The target is the flagellar protein FliT from Thalassomonas.

Target sequence: MTTEPMQMSAPDLKQELLALIALSEEMLAIAQEEEIDVNLLAEKEQQRSAGVQHFFQAYDKSAYQTEKQLLSTLQQLDRQILTRCNEYKQTVADQLIGFKKNQKAVNAYKGK

Starting nanobody, numbered sequentially along the chain: EVQLVESGGGLVQAGGSLRLSCVASGISLSGSQNAWYRQPPGNERDWVATISTRITVVADSVKGRFTVSRDNAKNTLYLQMNSLEPEDTATYYCWDHRSKIWGQGTLVTVSS

This is the structural model for those sequences.
């Protein structure tokens, strides 16, 4: 007798969506840190992108159309991750703009 | 030591209710995706319900009868099972996605 509790059903469409959602939740947690670990986030995005590509190659609309709520959740997570990444990029850009403004002010004061 | 411990299983008559608990130690359930699975005697382990911060979803076969919830302060996952049927007889397992750990299971027997 093989190990009884370790035998699992084959993954199905819903289980693949739940795994993508779990990966997206991990990515959102990374993106919400004060300083984003961009290398780790990029690694997770590569995994998620591969999983999304596999999902839509494996299942067509007739197979996944009953899972609108899970698909919507995945899309919402993707938008939240992108929003946080854009905010992070804007914060860095604003810091650089502030540095350039300070340098310009110093140069104007000294330049006669 | 990291572990998940299920409890609350037992013998119940059809139409009855049970509440299963899964207490985590050595890991935090907060911020992870957690699930309940069940393994009927002589069969593969089947997905029952999943919960995370973003989602709460149950299998079609138990929709309207089973509810999954989580108490992060107690580090405990719950499965409320109502309107139990003999087909719900199984060993029930909890799962934590982040740690990739299964509990050891609690047996639920539903008699007619």
């Amino acid at each position: 007798m093989t190990t009884e509790p370790m035998q699992m059903s084959a993954p199905d469409l819903k289980q693949e969506l739940l795994a993508l959602i779990a990966l997206s939740e991990e990515m959102l947690a990374i993106a919400q840190e004060e300083e984003i670990d961009v290398n780790l986030l990029a690694e997770k995005e590569q995994q998620r992108s591969a999983g999304v590509q596999h999902f839509f190659q494996a299942y067509d609309k007739s197979a996944y159309q009953t899972e609108k709520q899970l698909l919507s959740t995945l899309q919402q997570l993707d938008r939240q991750i992108l929003t946080r990444c854009n905010e992070y990029k804007q914060t860095v850009a604003d810091q650089l703009i502030g540095f350039k403004k300070n340098q310009k002010a110093v140069n104007a004061y000294k330049g006669k | 030591e990291v572990q998940l411990v299920e409890s609350g299983g037992g013998l119940v008559q059809a139409g009855g209710s049970l509440r299963l608990s899964c207490v985590a130690s050595g890991i935090s359930l907060s911020g992870s995706q957690n699930a309940w699975y069940r393994q009927p005697p002589g069969n593969e382990r089947d997905w029952v319900a999943t919960i995370s911060t973003r989602i709460t979803v149950v299998a079609d076969s138990v929709k309207g009868r089973f509810t999954v919830s989580r108490d992060n302060a107690k580090n405990t996952l719950y499965l409320q099972m109502n309107s139990l049927e003999p087909e719900d007889t199984a060993t029930y397992y909890c799962w934590d996605h982040r740690s990739k750990i299964w509990g050891q299971g609690t047996l639920v027997t539903v008699s007619s």

All structures and binding outcomes here are computed estimates, and none has been measured.

The first mutant makes two changes in the nanobody's CDR2, T50N and T56I, and the modelled interface improves. Binder N50 rests against target L18, as the threonine did, while position 56 has no lasting contact with the target as either residue. Elsewhere, binder R54 loses a hydrogen bond to target Q80. These contacts do not explain the gain, and neither change can be credited alone. Both are kept, and this mutant becomes the parent, the best design so far, on which further changes are made.

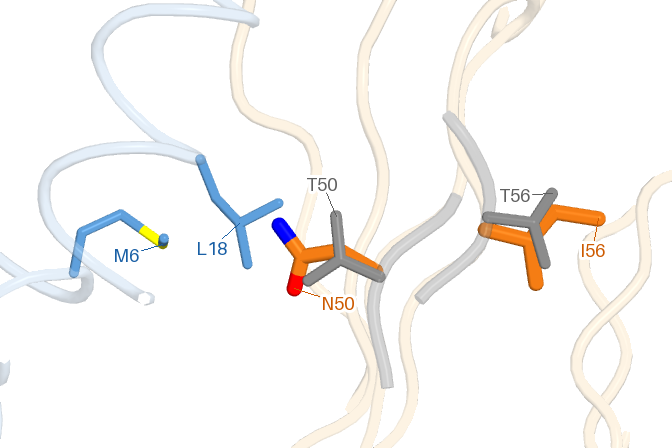
T50N and T56I near target M6 and L18, with old side chains in gray, new ones in orange and target residues in blue. Here and below, any dashes link polar atoms that lie close in one sampled model; only those that persist from model to model count as bonds in the text.

With S52G in CDR2 and H97Y in CDR3, computed binding goes down sharply. In the parent, binder S52 hydrogen-bonds to target E25, and binder H97 lies against target A22 while hydrogen-bonding to E26. The mutant cannot be placed reliably on the target, so its new contacts are unknown. Glycine removes a hydroxyl and loosens the backbone, a plausible cost, but this pair cannot separate the two changes. The parent stays.

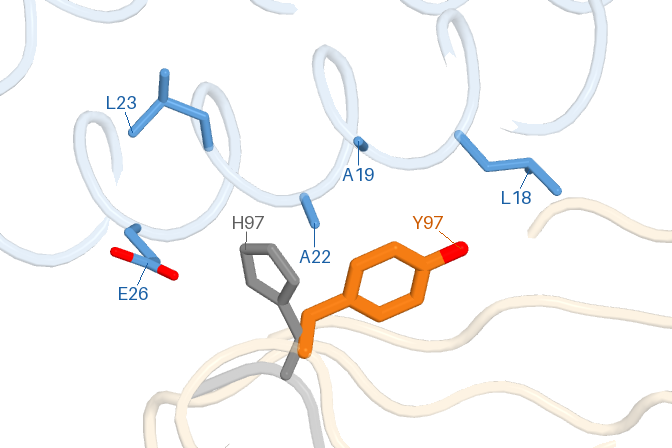
H97Y beside target L18, A19, A22, L23 and E26.

The next mutant combines S52A with V57S, both in CDR2, and is far inferior by the score. No dependable binding pose emerges. Alanine is close to serine in size but cannot donate the hydrogen bond to target E25. Binder V57 only grazes target K14, L18 and L70, and serine would offer those side chains even less nonpolar surface. Either loss could contribute, and neither change is kept.

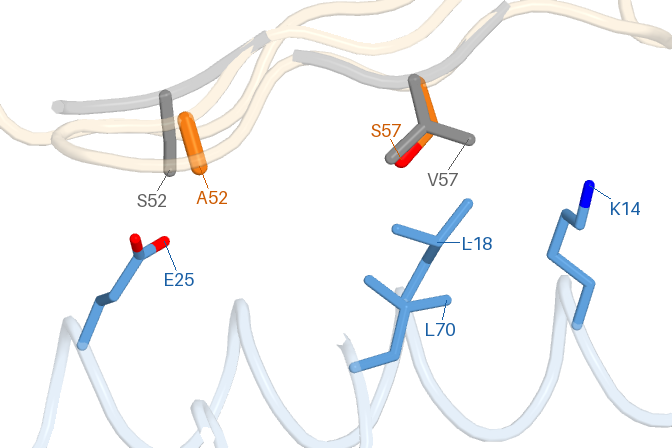
S52A and V57S laid onto the parent's pose, with target K14, L18, E25 and L70.

Pairing S52L with the CDR3 change R98H gives a mutant that badly underperforms in silico. Its position on the target is uncertain, and it is dropped. Leucine puts a larger, nonpolar group where binder S52 meets the carboxylate of target E25. Binder R98 only brushes target E26, though histidine would also give up most of the positive charge near that acidic residue.

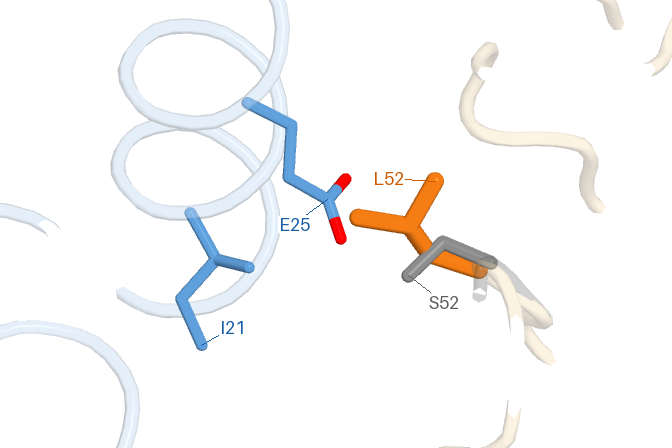
S52L superimposed on the parent's pose, next to target I21 and E25.

When N50G and R98K are made together, predicted affinity falls steeply. The model finds no convincing pose, and the parent is retained. Glycine removes the side chain that binder position 50 sets against target L18, whereas lysine preserves the charge of a binder residue that hardly reaches target E26. That makes N50G the likelier culprit, although it is not tested alone.

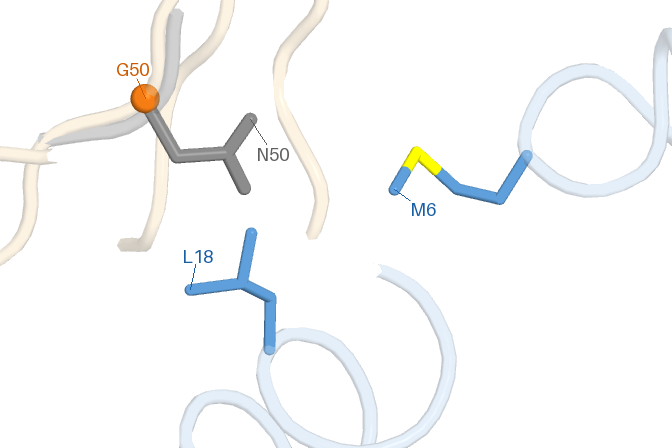
N50G laid onto the parent's pose, with target M6 and L18.

The single change V57E comes next, and the modelled interface deteriorates severely. The parent's valine sits lightly against target K14, L18 and L70, a patch with both charged and nonpolar character. A glutamate could in principle pair with the lysine, but it also brings a charge close to two leucines. With no trustworthy pose, the contacts cannot say why this parent fails to accommodate it. The mutant is set aside.

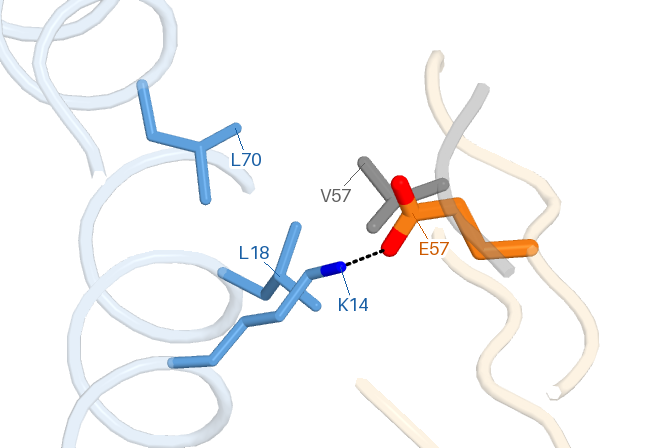
V57E with target K14, L18 and L70.

A mutant carrying S52L and V58Y is markedly inferior by the score. It has no reliable pose and is discarded. Binder V58, in CDR2, makes no consistent contact with the target in the parent, so the only established interaction at stake is the hydrogen bond from binder S52 to target E25. S52L has now fared poorly with two different partners, which points toward the loss of serine, though tyrosine may carry a cost of its own.

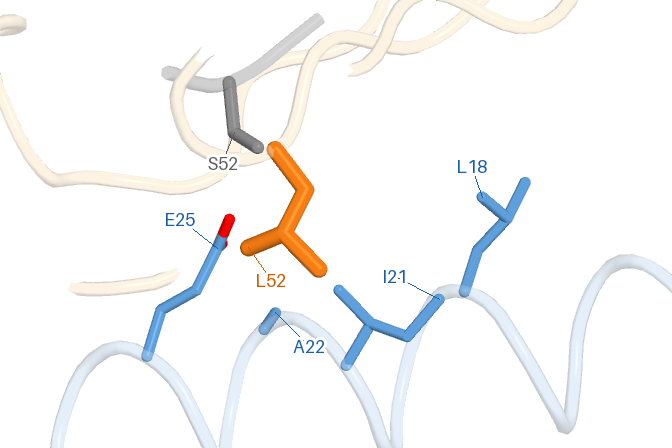
S52L overlaid on the parent's pose, among target L18, I21, A22 and E25.

Two neighbouring CDR2 changes, R54N and I55V, are made together, and computed binding goes up. In the parent, binder R54 forms a salt bridge with target E25 and leans on E25 and L77. Asparagine keeps both packing contacts and replaces the salt bridge with a hydrogen bond, so a positive charge is evidently dispensable here.

At binder position 55, isoleucine touches target I21 and T73, while the smaller valine touches L18 and I21. The shorter pair may let the loop settle more comfortably against the target helix bearing L18, I21 and E25, but their separate contributions are unknown. Both changes pass into the new parent.

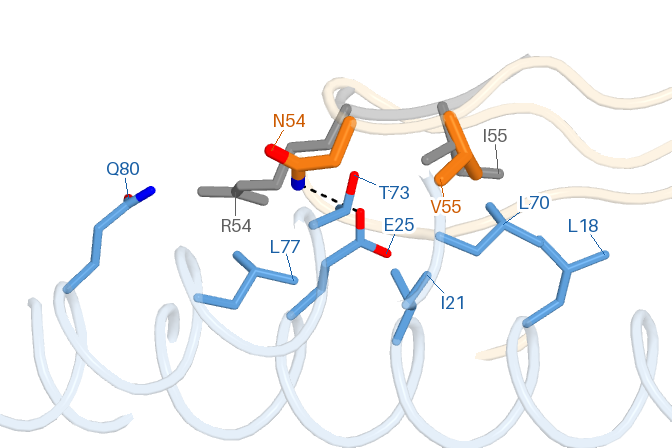
R54N and I55V, with target residues including L18, I21, E25, T73 and L77.

With S52I and V57D, predicted affinity falls a long way. The mutant has no well-defined pose and is not carried forward. Isoleucine, like the other replacements for binder S52 so far, has no side-chain donor for target E25. Aspartate at binder position 57 holds a charge on a short side chain, with little hydrocarbon to offer target L18 and L70. Both are plausible liabilities.

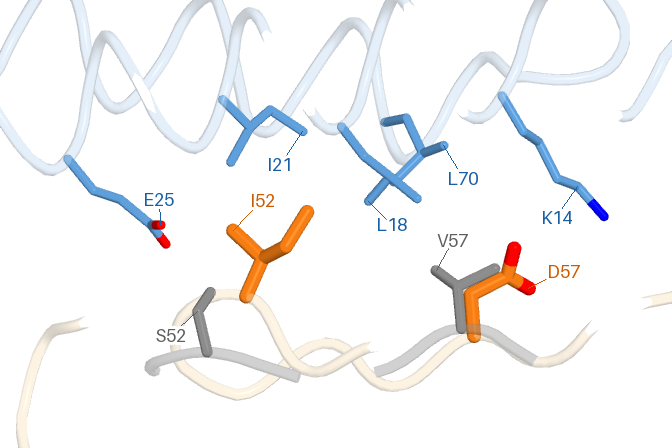
S52I and V57D placed on the parent's pose, with target K14, L18, I21, E25 and L70.

The mutant with N50R and N54F underperforms in silico by a wide margin. Binder R50 still lies against target L18. Binder F54 spreads across target E25, L28, T73, L77 and Q80, but loses the hydrogen bond that asparagine makes to E25. Covering a carboxylate while taking away one of its partners may be costly, as may fitting a long, charged arginine beside a leucine. Touching more of the target does not ensure a better prediction, and the parent stands.

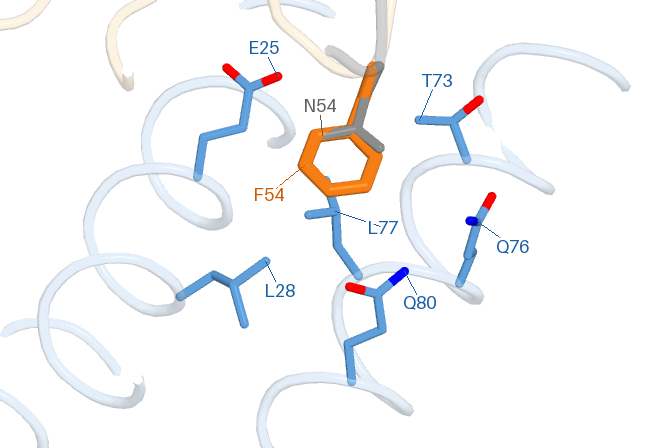
N54F among target E25, L28, T73, Q76, L77 and Q80.

S32Y in CDR1 is then combined with N54P, and the modelled interface deteriorates greatly. No credible pose is found, and both changes are dropped. Binder S32 has no stable contact with the target in the parent. Proline at binder position 54 can donate no hydrogen bond to target E25 and also constrains the backbone. That could account for the result, although a bulky tyrosine might independently disturb CDR1.

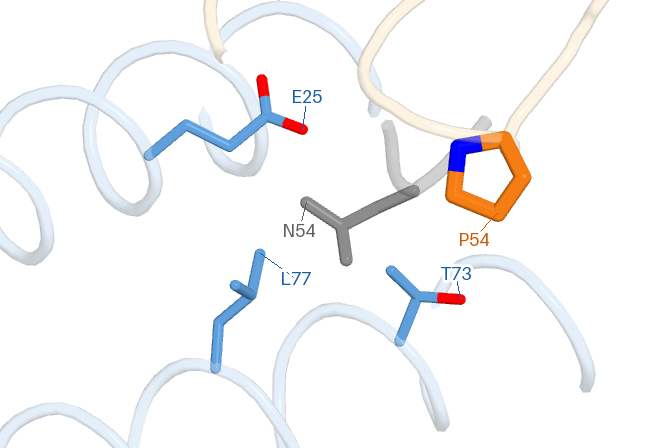
N54P laid onto the parent's pose, near target E25, T73 and L77.

For S52H together with K100Y in CDR3, computed binding goes down heavily. The mutant's placement is unresolved, so the parent continues. Binder K100 has only a glancing contact with target E26, and tyrosine removes its complementary charge. Histidine can form hydrogen bonds, yet in this pair it does not stand in for binder S52. The spot facing target E25 may therefore need a side chain that is small as well as polar.

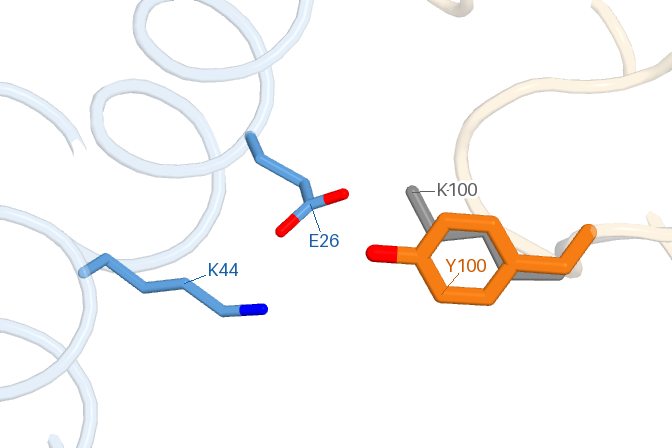
K100Y superimposed on the parent's pose, with target E26 and K44.

Two conservative changes, V55L and V57L, yield a mutant that is inferior by the score. Binder L55 meets the same target residues as valine, L18 and I21, while binder L57 turns a light touch on target K14, L18 and L70 into fuller packing. The contacts alone do not explain the decline. Two larger side chains may crowd each other around target L18, or the binder's backbone may prefer beta-branched valine at position 55. Neither leucine is kept.

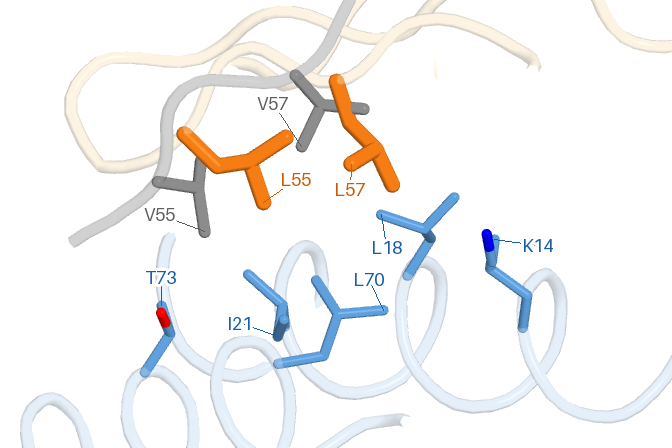
V55L and V57L facing target K14, L18, I21, L70 and T73.

V57E is made alone again, now on the parent carrying N54 and V55, and predicted affinity rises. Where valine scarcely reaches target K14, L18 and L70, binder E57 packs against all three and forms a salt bridge with K14. Glutamate seems to suit this mixed patch, with methylene groups for the leucines and a carboxylate for the lysine. Binder framework residue E44 also gains contacts with the target loop at Q7, M8 and S9.

The same change was strongly unfavourable when the binder had R54 and I55, so its effect depends on those neighbours. Perhaps the shorter pair lets CDR2 sit where the glutamate can reach its partner. E57 joins the parent.

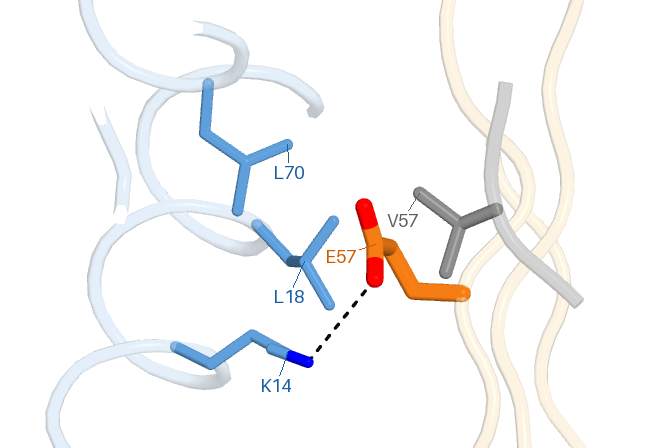
V57E alongside target K14, L18 and L70.

A mutant with Q33N in CDR1 and V55S strongly underperforms in silico. It cannot be positioned with confidence and is rejected. In the parent, binder Q33 hydrogen-bonds to the backbone of target L18 and to E25, and rests on A22. Asparagine has the same amide but is one carbon shorter, and may not span these partners. Serine, meanwhile, removes the nonpolar surface that binder V55 presents to target L18 and I21. Either change could be responsible.

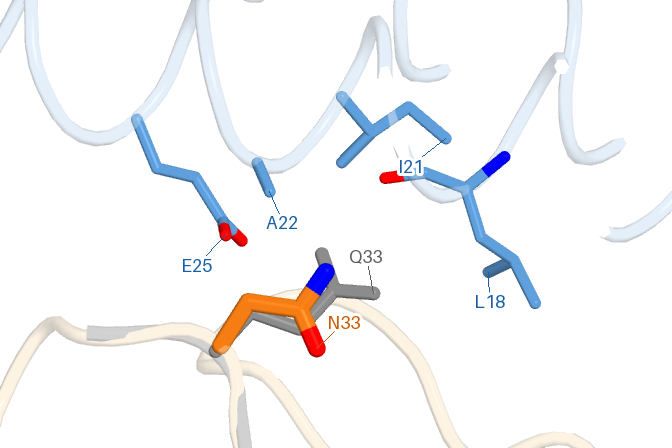
Q33N overlaid on the parent's pose, with target L18, I21, A22 and E25.

Combining T53P in CDR2 with H97Y produces a mutant that is superior by the score. Binder position 53 only skims target E25, whether as threonine or proline. Binder Y97 gives up histidine's hydrogen bond to target E26 but lies across A19 as well as A22. Small alanines leave a flat stretch of helix that can suit an aromatic ring, and proline may steady CDR2, though the gain cannot be assigned to either change.

Both enter the parent. Since tyrosine is accommodated here, S52G looks the more likely cause of the earlier decline with H97Y, although the parent has changed in between.

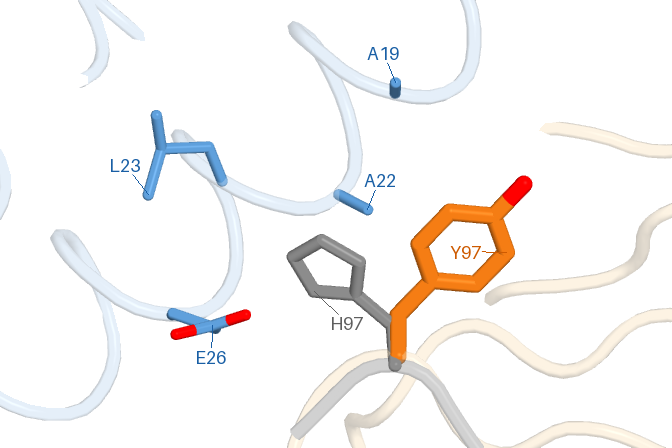
H97Y near target A19, A22, L23 and E26.

With the single change P53I, computed binding is essentially unchanged. Isoleucine, like proline, makes only marginal contact with target E25. This suggests that binder position 53 is tolerant and that proline's rigidity is not essential. The parent keeps P53.

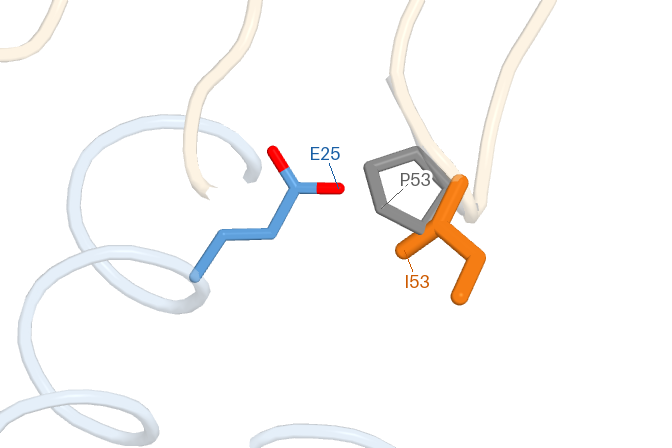
P53I next to target E25.

The best design overall is therefore the parent carrying T50N, T53P, R54N, I55V, T56I, V57E and H97Y. Its interface is modelled with confidence, and it far outperforms the starting nanobody in silico.

Final sequence: EVQLVESGGGLVQAGGSLRLSCVASGISLSGSQNAWYRQPPGNERDWVANISPNVIEVADSVKGRFTVSRDNAKNTLYLQMNSLEPEDTATYYCWDYRSKIWGQGTLVTVSS

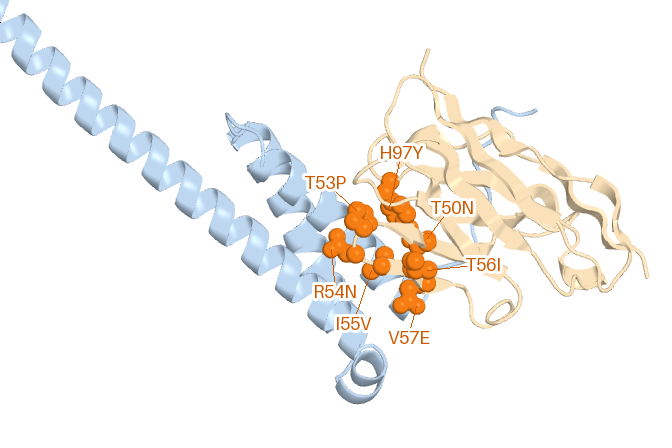
The whole final complex, with the target in pale blue, the binder in pale orange and side chains that differ from the start as orange spheres.

Against FliT, the predictions favor a binder that surrounds target E25 with neutral hydrogen-bond donors, here Q33, S52 and N54. Beside them, they favor modest side chains on the target's nonpolar patch, with binder N50 on L18 and binder V55 on L18 and I21. A glutamate at binder position 57 pairs with target K14, but is favored only once N54 and V55 are present. A tyrosine at binder position 97 fits over target A19 and A22, while binder position 53 allows some variety.

The nanobody's framework also carries much of the modelled interface. Its W47 lies on target K14, Q15 and L18, and its Y37, E44, R45, D46 and W102 engage the target loop from M6 to S9 through packing and hydrogen bonds. None of these positions is varied, so their preferences remain untested.

The predictions disfavor every mutant that replaces binder S52, though each also carries a second change. They likewise disfavor mutants with glycine or arginine at binder position 50, phenylalanine or proline at 54, serine at 55 alongside a shortened residue 33, or leucines at both 55 and 57. Overall, they favor keeping polar partners on target E25 and a compact fit around target L18 and I21 over adding bulk in CDR2.